Mutating a minibinder against FliW

The target is flagellar assembly factor FliW.

Target sequence: MNTTFQLPEGLLGFEDIQELTLTPVDVPFDATFYELQSSEVGIGFIAVDPFKIESSYKVALDEDTLEKLEVEASEDVIVLSLVTLKKSLDTSTTNLKAPLIFNLRTKKAIQWVHTSTDFSVKHPLKGDA

Starting binder: GIYVKLTDEEAKELLRERYKNPPEVEVLGIDYEEGEDETVDVNIIFESEYDTTFFFTVKLKKQ

Predicted structure:
Amino acid sequence: MNTTFQLPEGLLGFEDIQELTLTPVDVPFDATFYELQSSEVGIGFIAVDPFKIESSYKVALDEDTLEKLEVEASEDVIVLSLVTLKKSLDTSTTNLKAPLIFNLRTKKAIQWVHTSTDFSVKHPLKGDA
Amino acid sequence: GIYVKLTDEEAKELLRERYKNPPEVEVLGIDYEEGEDETVDVNIIFESEYDTTFFFTVKLKKQ
């Protein structure tokens, strides 16, 4: 199931990317992965469900972000964090500080940054066991 | 077919040709796959200055 989202503000460091298509990736790992692809630019990313990586992970979206995404229900929202690949997935990291927030209903997305210092830009995909 | 492998700088130049304002990048890898009609798919793995891994795919003609 491939879904294309509009990102009017782009991504950090890729502000000219204004659309991404999400495709689930079947990886033998204890977490859910997605490929994010901009066909207009030919650039792709790997992302992971951060709630599967850190059980204490929480996202409290501010009113401005909820308005920009036009969120009406929390069940319409998907949160994904970009992955930095290393030699293996076990040593790879994900950016829990600046996740992407997708609204499945409106097909809008934004990269959102935590204001707290609780979550790392380089959080390991594999924690303590 | 025979083709010359890209240098890191040539790979970065391909990115600059396709994307107007790319971040600063390092090349992590370059993979080549035979395509249709005398082409090769070049998949370049970059790490951006924001520690994000991203993939850039371009199709090139063989000489």

All structures and binding effects here are model predictions, and experiments might show something different.

Mutant 1 carries F55H and T57K, in the binder's third strand, and predicted binding is preserved. H55 gives up phenylalanine's contacts with target I46 and L85 but hydrogen-bonds to target E35 and Q37. Both positions keep their backbone pairing with target G44 and G42. Polar gains may simply offset nonpolar losses, and the starting design remains the incumbent.

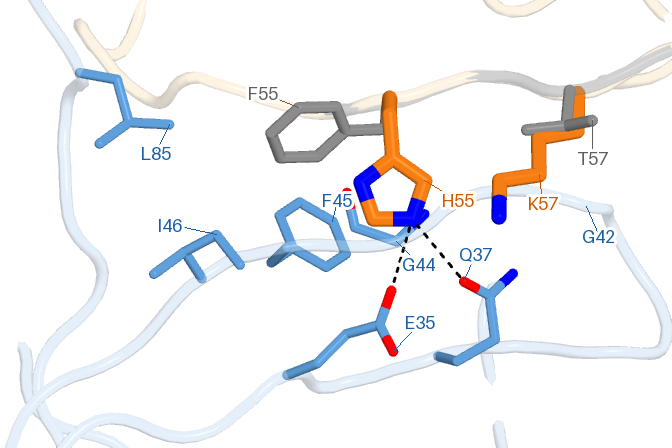
F55H and T57K near target E35, Q37, G42 and G44, with old side chains gray, new ones orange and target residues blue. The close-ups each come from a single predicted structure, whose polar contacts are dashed; only those that persist from model to model count as bonds in the text.

With K20H, Y50L, D51W and F56H in place, mutant 2 is predicted to bind more weakly than the incumbent. It has no reliable placement, so only the old contacts offer clues. Binder Y50 lies against target L12 and G13, F56 against target I43, and D51 forms a salt bridge with target K122. Disturbing any of these could contribute.

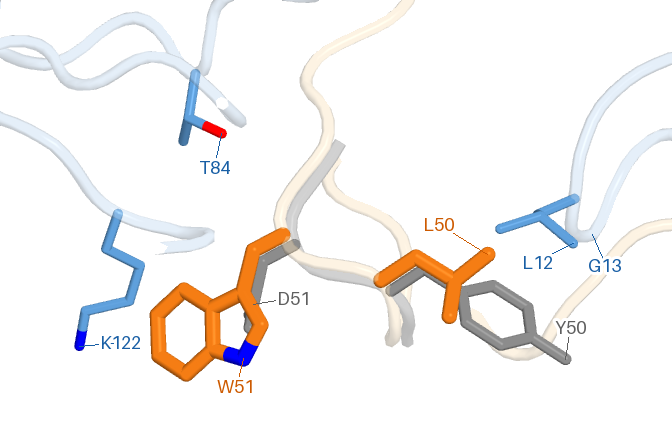
D51W and Y50L beside target L12, G13, T84 and K122.

When it comes to mutant 3, with L28K, I45R, F55H and T57K, modelled binding gets better. H55 again hydrogen-bonds to target E35 and Q37, while new salt bridges join binder K57 to target E35 and binder E47 to target K86. Only L28K and I45R, in the first and second strands, separate this from mutant 1. Neither makes a lasting target contact, so their effect is presumably indirect. All four mutations are carried forward.

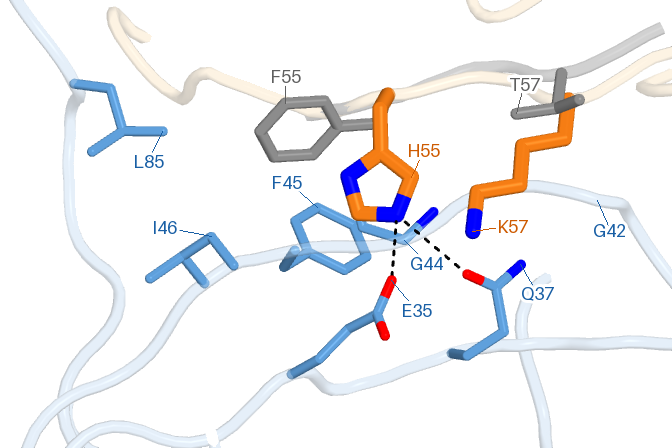
F55H and T57K with target E35, Q37, G42, G44 and F45.

Versus the incumbent, mutant 4, with S48D and H55K, is predicted to bind far worse. No dependable bound structure emerges. The mutations remove the histidine that bonds to target E35 and Q37 and put a carboxylate near the hydrophobic target F14; either could be costly.

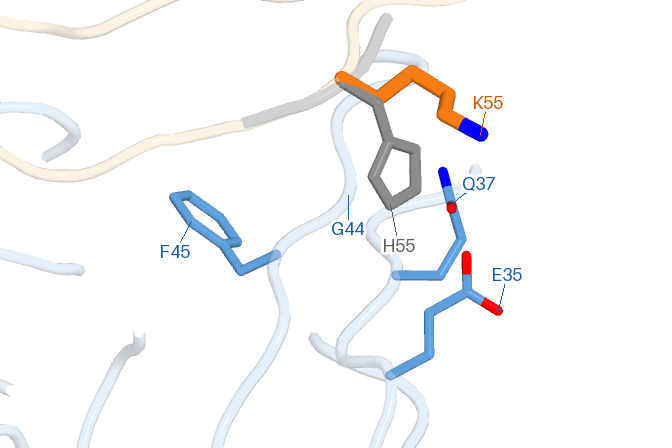
H55K near target E35, Q37, G44 and F45.

Mutant 5 combines K5S, T53A, H55V and K57R, and its predicted affinity is lower than the incumbent's. V55 keeps the backbone pairing with target G44 but cannot hydrogen-bond to target E35 or Q37. A53 loses threonine's bonds to the backbone of target V83 and L85. R57 retains the salt bridge to target E35 and reaches target Q37, apparently without compensating. Binder position 5 has no consistent partner.

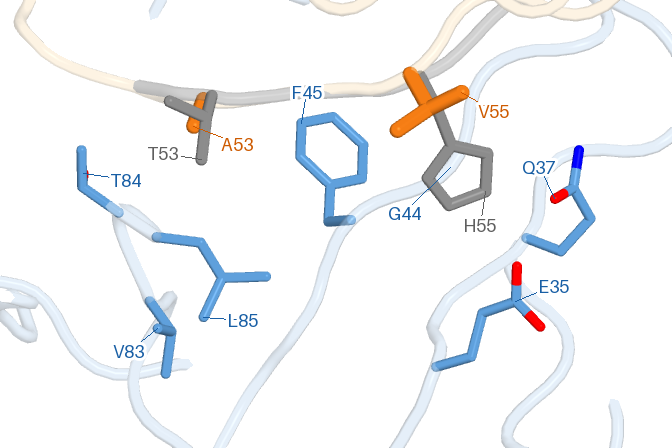
H55V and T53A among target E35, Q37, G44, V83, T84 and L85.

Under L15N, Y19N, D51K and H55R, mutant 6, predicted binding is severely impaired, and the binder's position is uncertain. In the incumbent, helix residue L15 meets target I43, and loop residue Y19 covers target F14, D16, I17, V41 and I43. Small polar asparagines probably cover this largely greasy patch poorly. D51K also reverses the charge facing target K122.

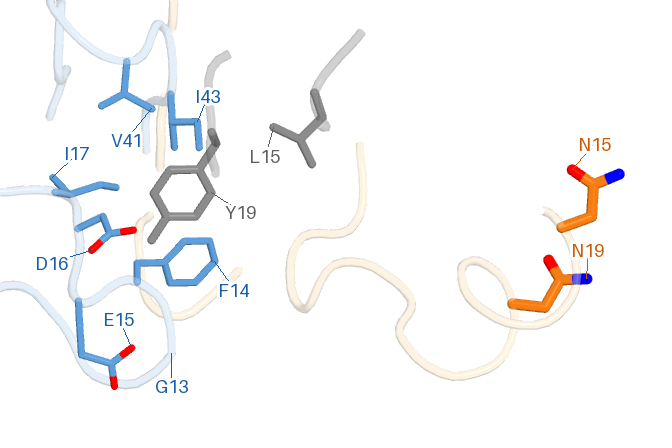
Y19N and L15N, laid onto the earlier design's pose, near target F14, D16, I17, V41 and I43.

With R18N, E47D, T53I and F56Y in place, computed binding of mutant 7 is far weaker, and no trustworthy complex results. Shorter side chains may fail to reach target E40 and V41 from binder position 18, or target K86 from position 47. Isoleucine at 53 lacks the hydroxyl that bonds to the target backbone. These effects cannot be separated from that of F56Y.

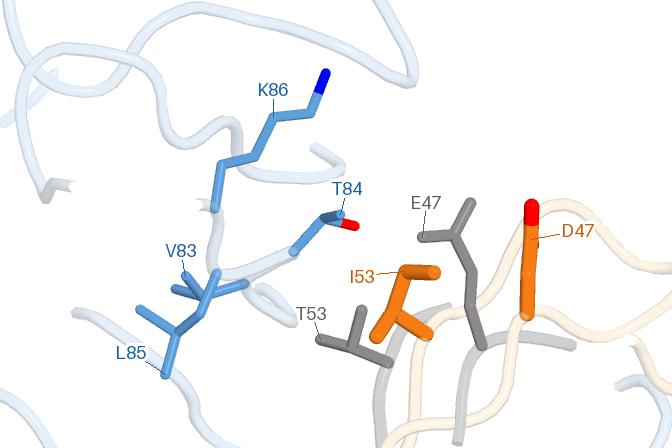
T53I and E47D alongside target V83, T84, L85 and K86.

For mutant 8, with E47W, F54Y, H55Y and F56I, predicted binding gets much worse. Its new contacts cannot be read reliably. Binder F54 normally sits among target F14, I43 and F45, where an added hydroxyl might be buried without a partner. Tryptophan also cannot replace the salt bridge from binder E47 to target K86.

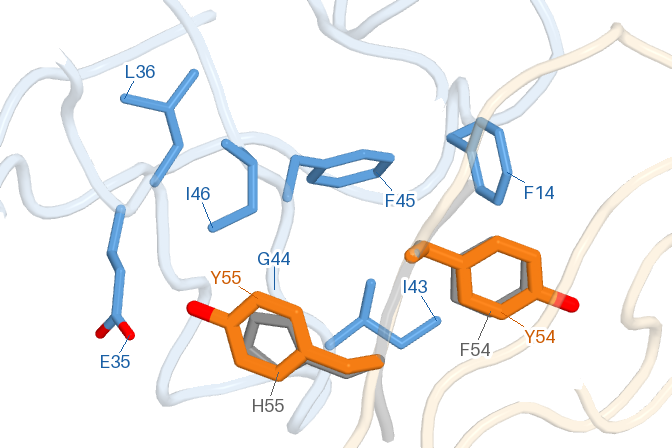
H55Y and F54Y with target F14, E35, I43, G44 and F45.

Against the incumbent, mutant 9, with I2D, S48T and T53A, is expected to bind better. Serine 48 only grazes target F14, whereas threonine rests against it, plausibly through its extra methyl group. A53 still touches target T84 but loses the hydrogen bonds to target V83 and L85, which therefore seem dispensable. Binder D2 makes no persistent contact. No single mutation can take the credit, and all three enter the incumbent.

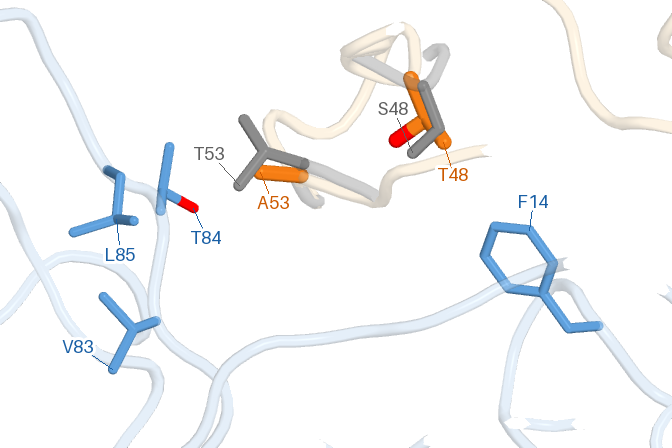
T53A and S48T near target F14, V83, T84 and L85.

Under Y19H, D51Y and A53L, mutant 10, modelled binding is greatly impaired, with no credible docking. Histidine offers a smaller, more polar ring to the patch around target F14, and Y51 cannot make aspartate's salt bridges to target K86 and K122. Leucine might also crowd target T84.

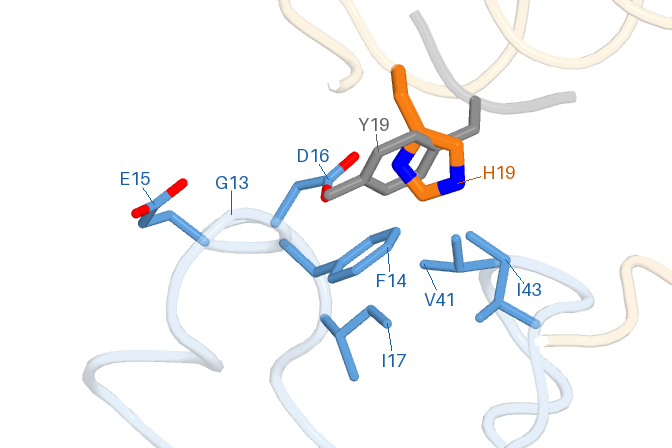
Y19H beside target F14, D16, I17, V41 and I43.

With L15Y, D51S, A53R and F56V in place, mutant 11 is predicted to bind far more weakly. It finds no convincing position on the target. Larger side chains replace those facing target I43 and T84, and the binder trades an acid for a base near target K86, so crowding and repulsion are both possible causes.

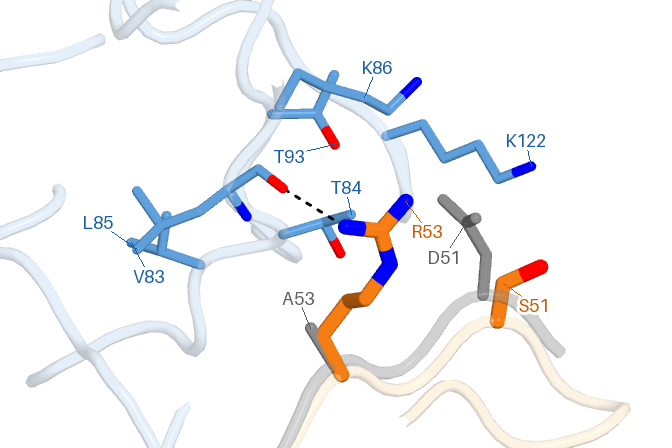
A53R and D51S near target T84, L85, K86 and K122.

When it comes to Y19D and E47D, mutant 12, computed binding gets much worse, and the bound arrangement is unresolved. D19 replaces a broad aromatic contact with a negative charge near target D16, a likely mismatch. D47 keeps its charge but may be too short to reach target K86.

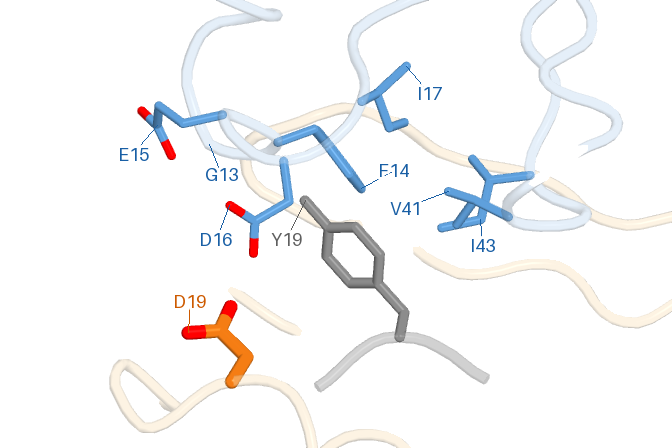
Y19D, laid onto the earlier design's pose, with target F14, D16, I17, V41 and I43.

Versus the incumbent, mutant 13, with Y19F, D51Y and K57N, is predicted to bind far worse. F19 touches the same residues as tyrosine but loses the hydrogen bond to the backbone of target D16. Y51 leans on target V121 and K122 in place of the salt bridges to target K86 and K122, and N57 drops the bridge to target E35. Losing these polar links together may explain the result.

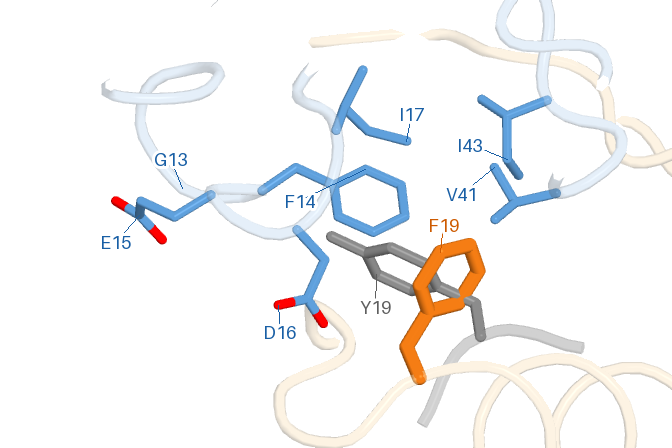
Y19F among target F14, D16, I17, V41 and I43.

Mutant 14 pairs H55F with K57S, and its predicted affinity is similar to the incumbent's. The side-chain bonds to target E35 and Q37 disappear, yet F55 still lies over target E35, G44 and F45, and backbone pairing with target G44 and G42 survives. A ring on a well-paired strand appears sufficient here. The incumbent is kept.

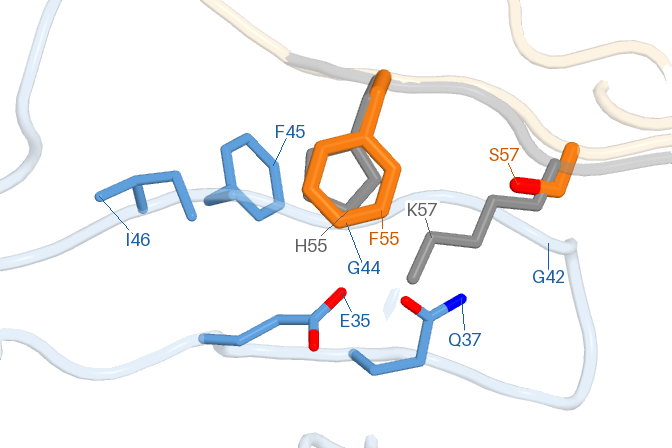
H55F and K57S near target E35, Q37, G42, G44 and F45.

Mutant 15 pairs D51G with F56K, and its predicted affinity is higher than the incumbent's. G51 surrenders both salt bridges and only brushes target T84, while K56 turns a packing contact with target G42 into a hydrogen bond to its backbone. Elsewhere, binder T52 gains target F14 and binder H55 gains target I46, though binder L15 and Y19 lose some contact. Glycine's flexibility may let the strand settle differently, but neither mutation is tested alone. Both are carried forward.

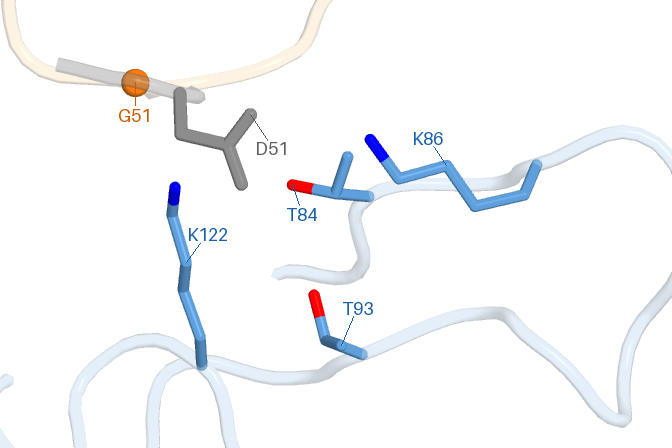
D51G with target T84, K86, T93 and K122.

Under Y50F and K57P, mutant 16, predicted binding is preserved. Binder loop position 50 now has no regular target contact with either ring. P57 loses the salt bridge to target E35 and just skims target G42, again suggesting that this bridge is optional. The incumbent stays.

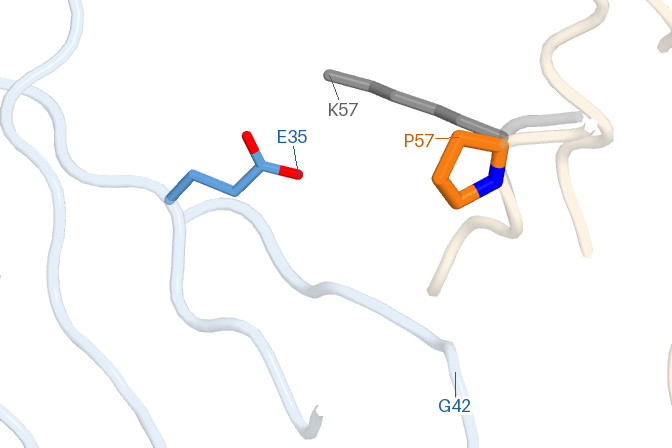
K57P beside target E35 and G42.

With Y19M, N21A, A53H and H55F in place, modelled binding of mutant 17 is weaker. M19 keeps only target V41, losing tyrosine's contacts with target F14, D16 and I43, although the backbone of binder A21 now bonds to target D16. H53 still meets target T84, and F55 retains histidine's packing. The thinner coverage at 19 is a likely cause, but the bridge from binder E47 to target K86 also goes.

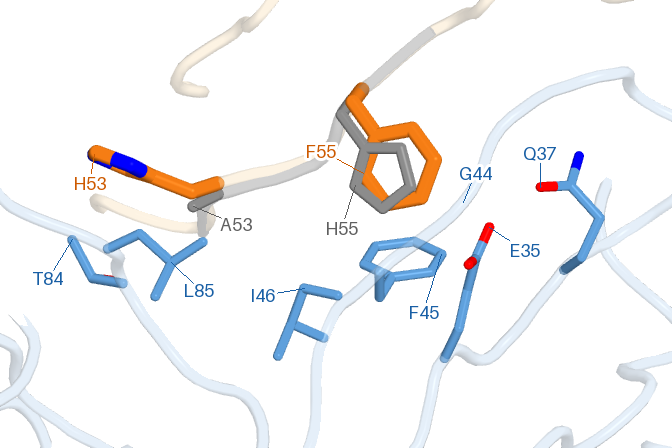
H55F and A53H near target E35, G44, F45, I46 and T84.

For mutant 18, with R18N and Y19R, predicted binding gets much worse. N18 lets go of target S39 and V41. R19 forms a salt bridge with target D16 but leaves target F14 and I43, and binder P23 also parts from target F14. A charge pair seems a poor exchange for so much packing.

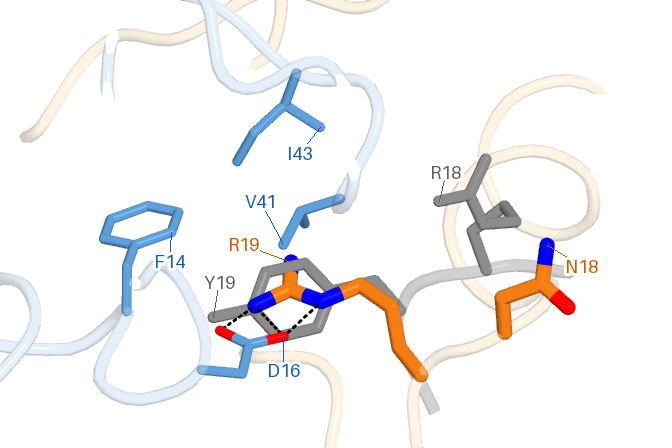
Y19R and R18N, with the old binder laid onto the new pose, near target F14, D16, V41 and I43.

Against the incumbent, mutant 19, with L15A, Y19L, Y50L and F54R, is expected to bind far worse. Its placement is too uncertain to interpret. F54R would bring a charge into the hydrophobic cluster of target F14, I43 and F45, while Y19L removes a neighbouring ring, probably compounding the loss.

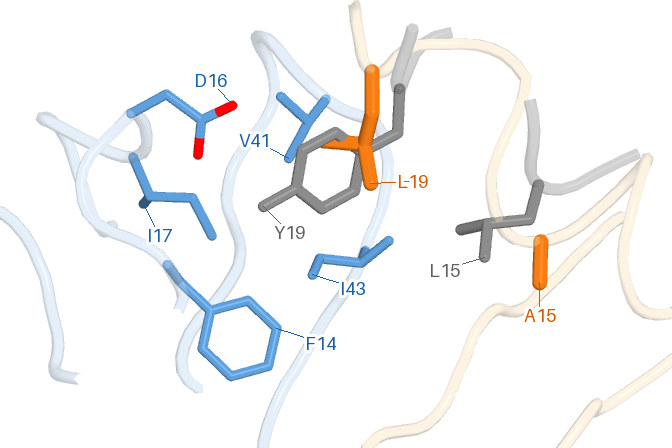
Y19L and L15A, laid onto the earlier design's pose, beside target F14, D16, I17, V41 and I43.

The best design overall is mutant 15, which accumulates I2D, L28K, I45R, S48T, D51G, T53A, F55H, F56K and T57K. It is predicted to bind far better than the start, and its interface is modelled with confidence.

Final binder: GDYVKLTDEEAKELLRERYKNPPEVEVKGIDYEEGEDETVDVNIRFETEYGTAFHKKVKLKKQ

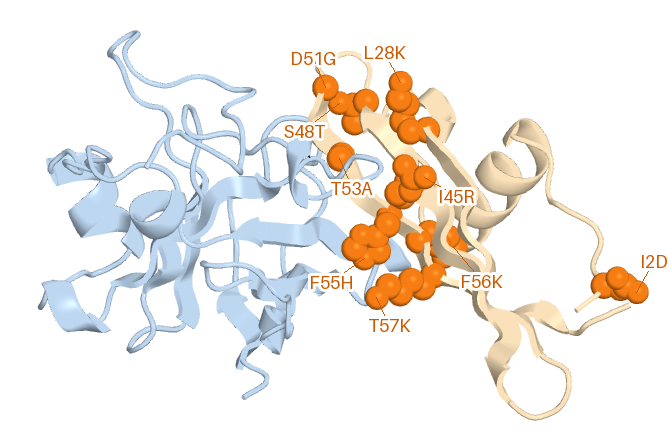
The whole final complex, with the target pale blue, the binder pale orange and side chains that differ from the start as orange spheres.

The predictions favor a binder that lays its third strand along target G42 to I46 and covers the hydrophobic patch of target F14, V41, I43 and F45. Binder Y19 and F54 supply most of that cover, helped by R18, P23, T48 and T52. Tyrosine seems to suit position 19 because it offers both a ring and a hydrogen bond to target D16. Every mutant replacing Y19 or F54 fares worse, although each carries other mutations too.

Along the binder strand, the predictions favor histidine or phenylalanine at 55, paired through the backbone with target G44, and a small residue at 53 beside target T84. Glycine at 51 and lysine at 56 are favored as a pair. Position 57 is more forgiving, and its salt bridge to target E35 appears expendable. Glutamate at binder 47, reaching target K86, looks worth keeping.

On the evidence of combined mutations, the predictions argue against charged or smaller residues at binder 19, added polarity at 54, bulky side chains at 51 or 53, lysine, arginine, valine or tyrosine at 55, and shorter side chains at 18 or 47.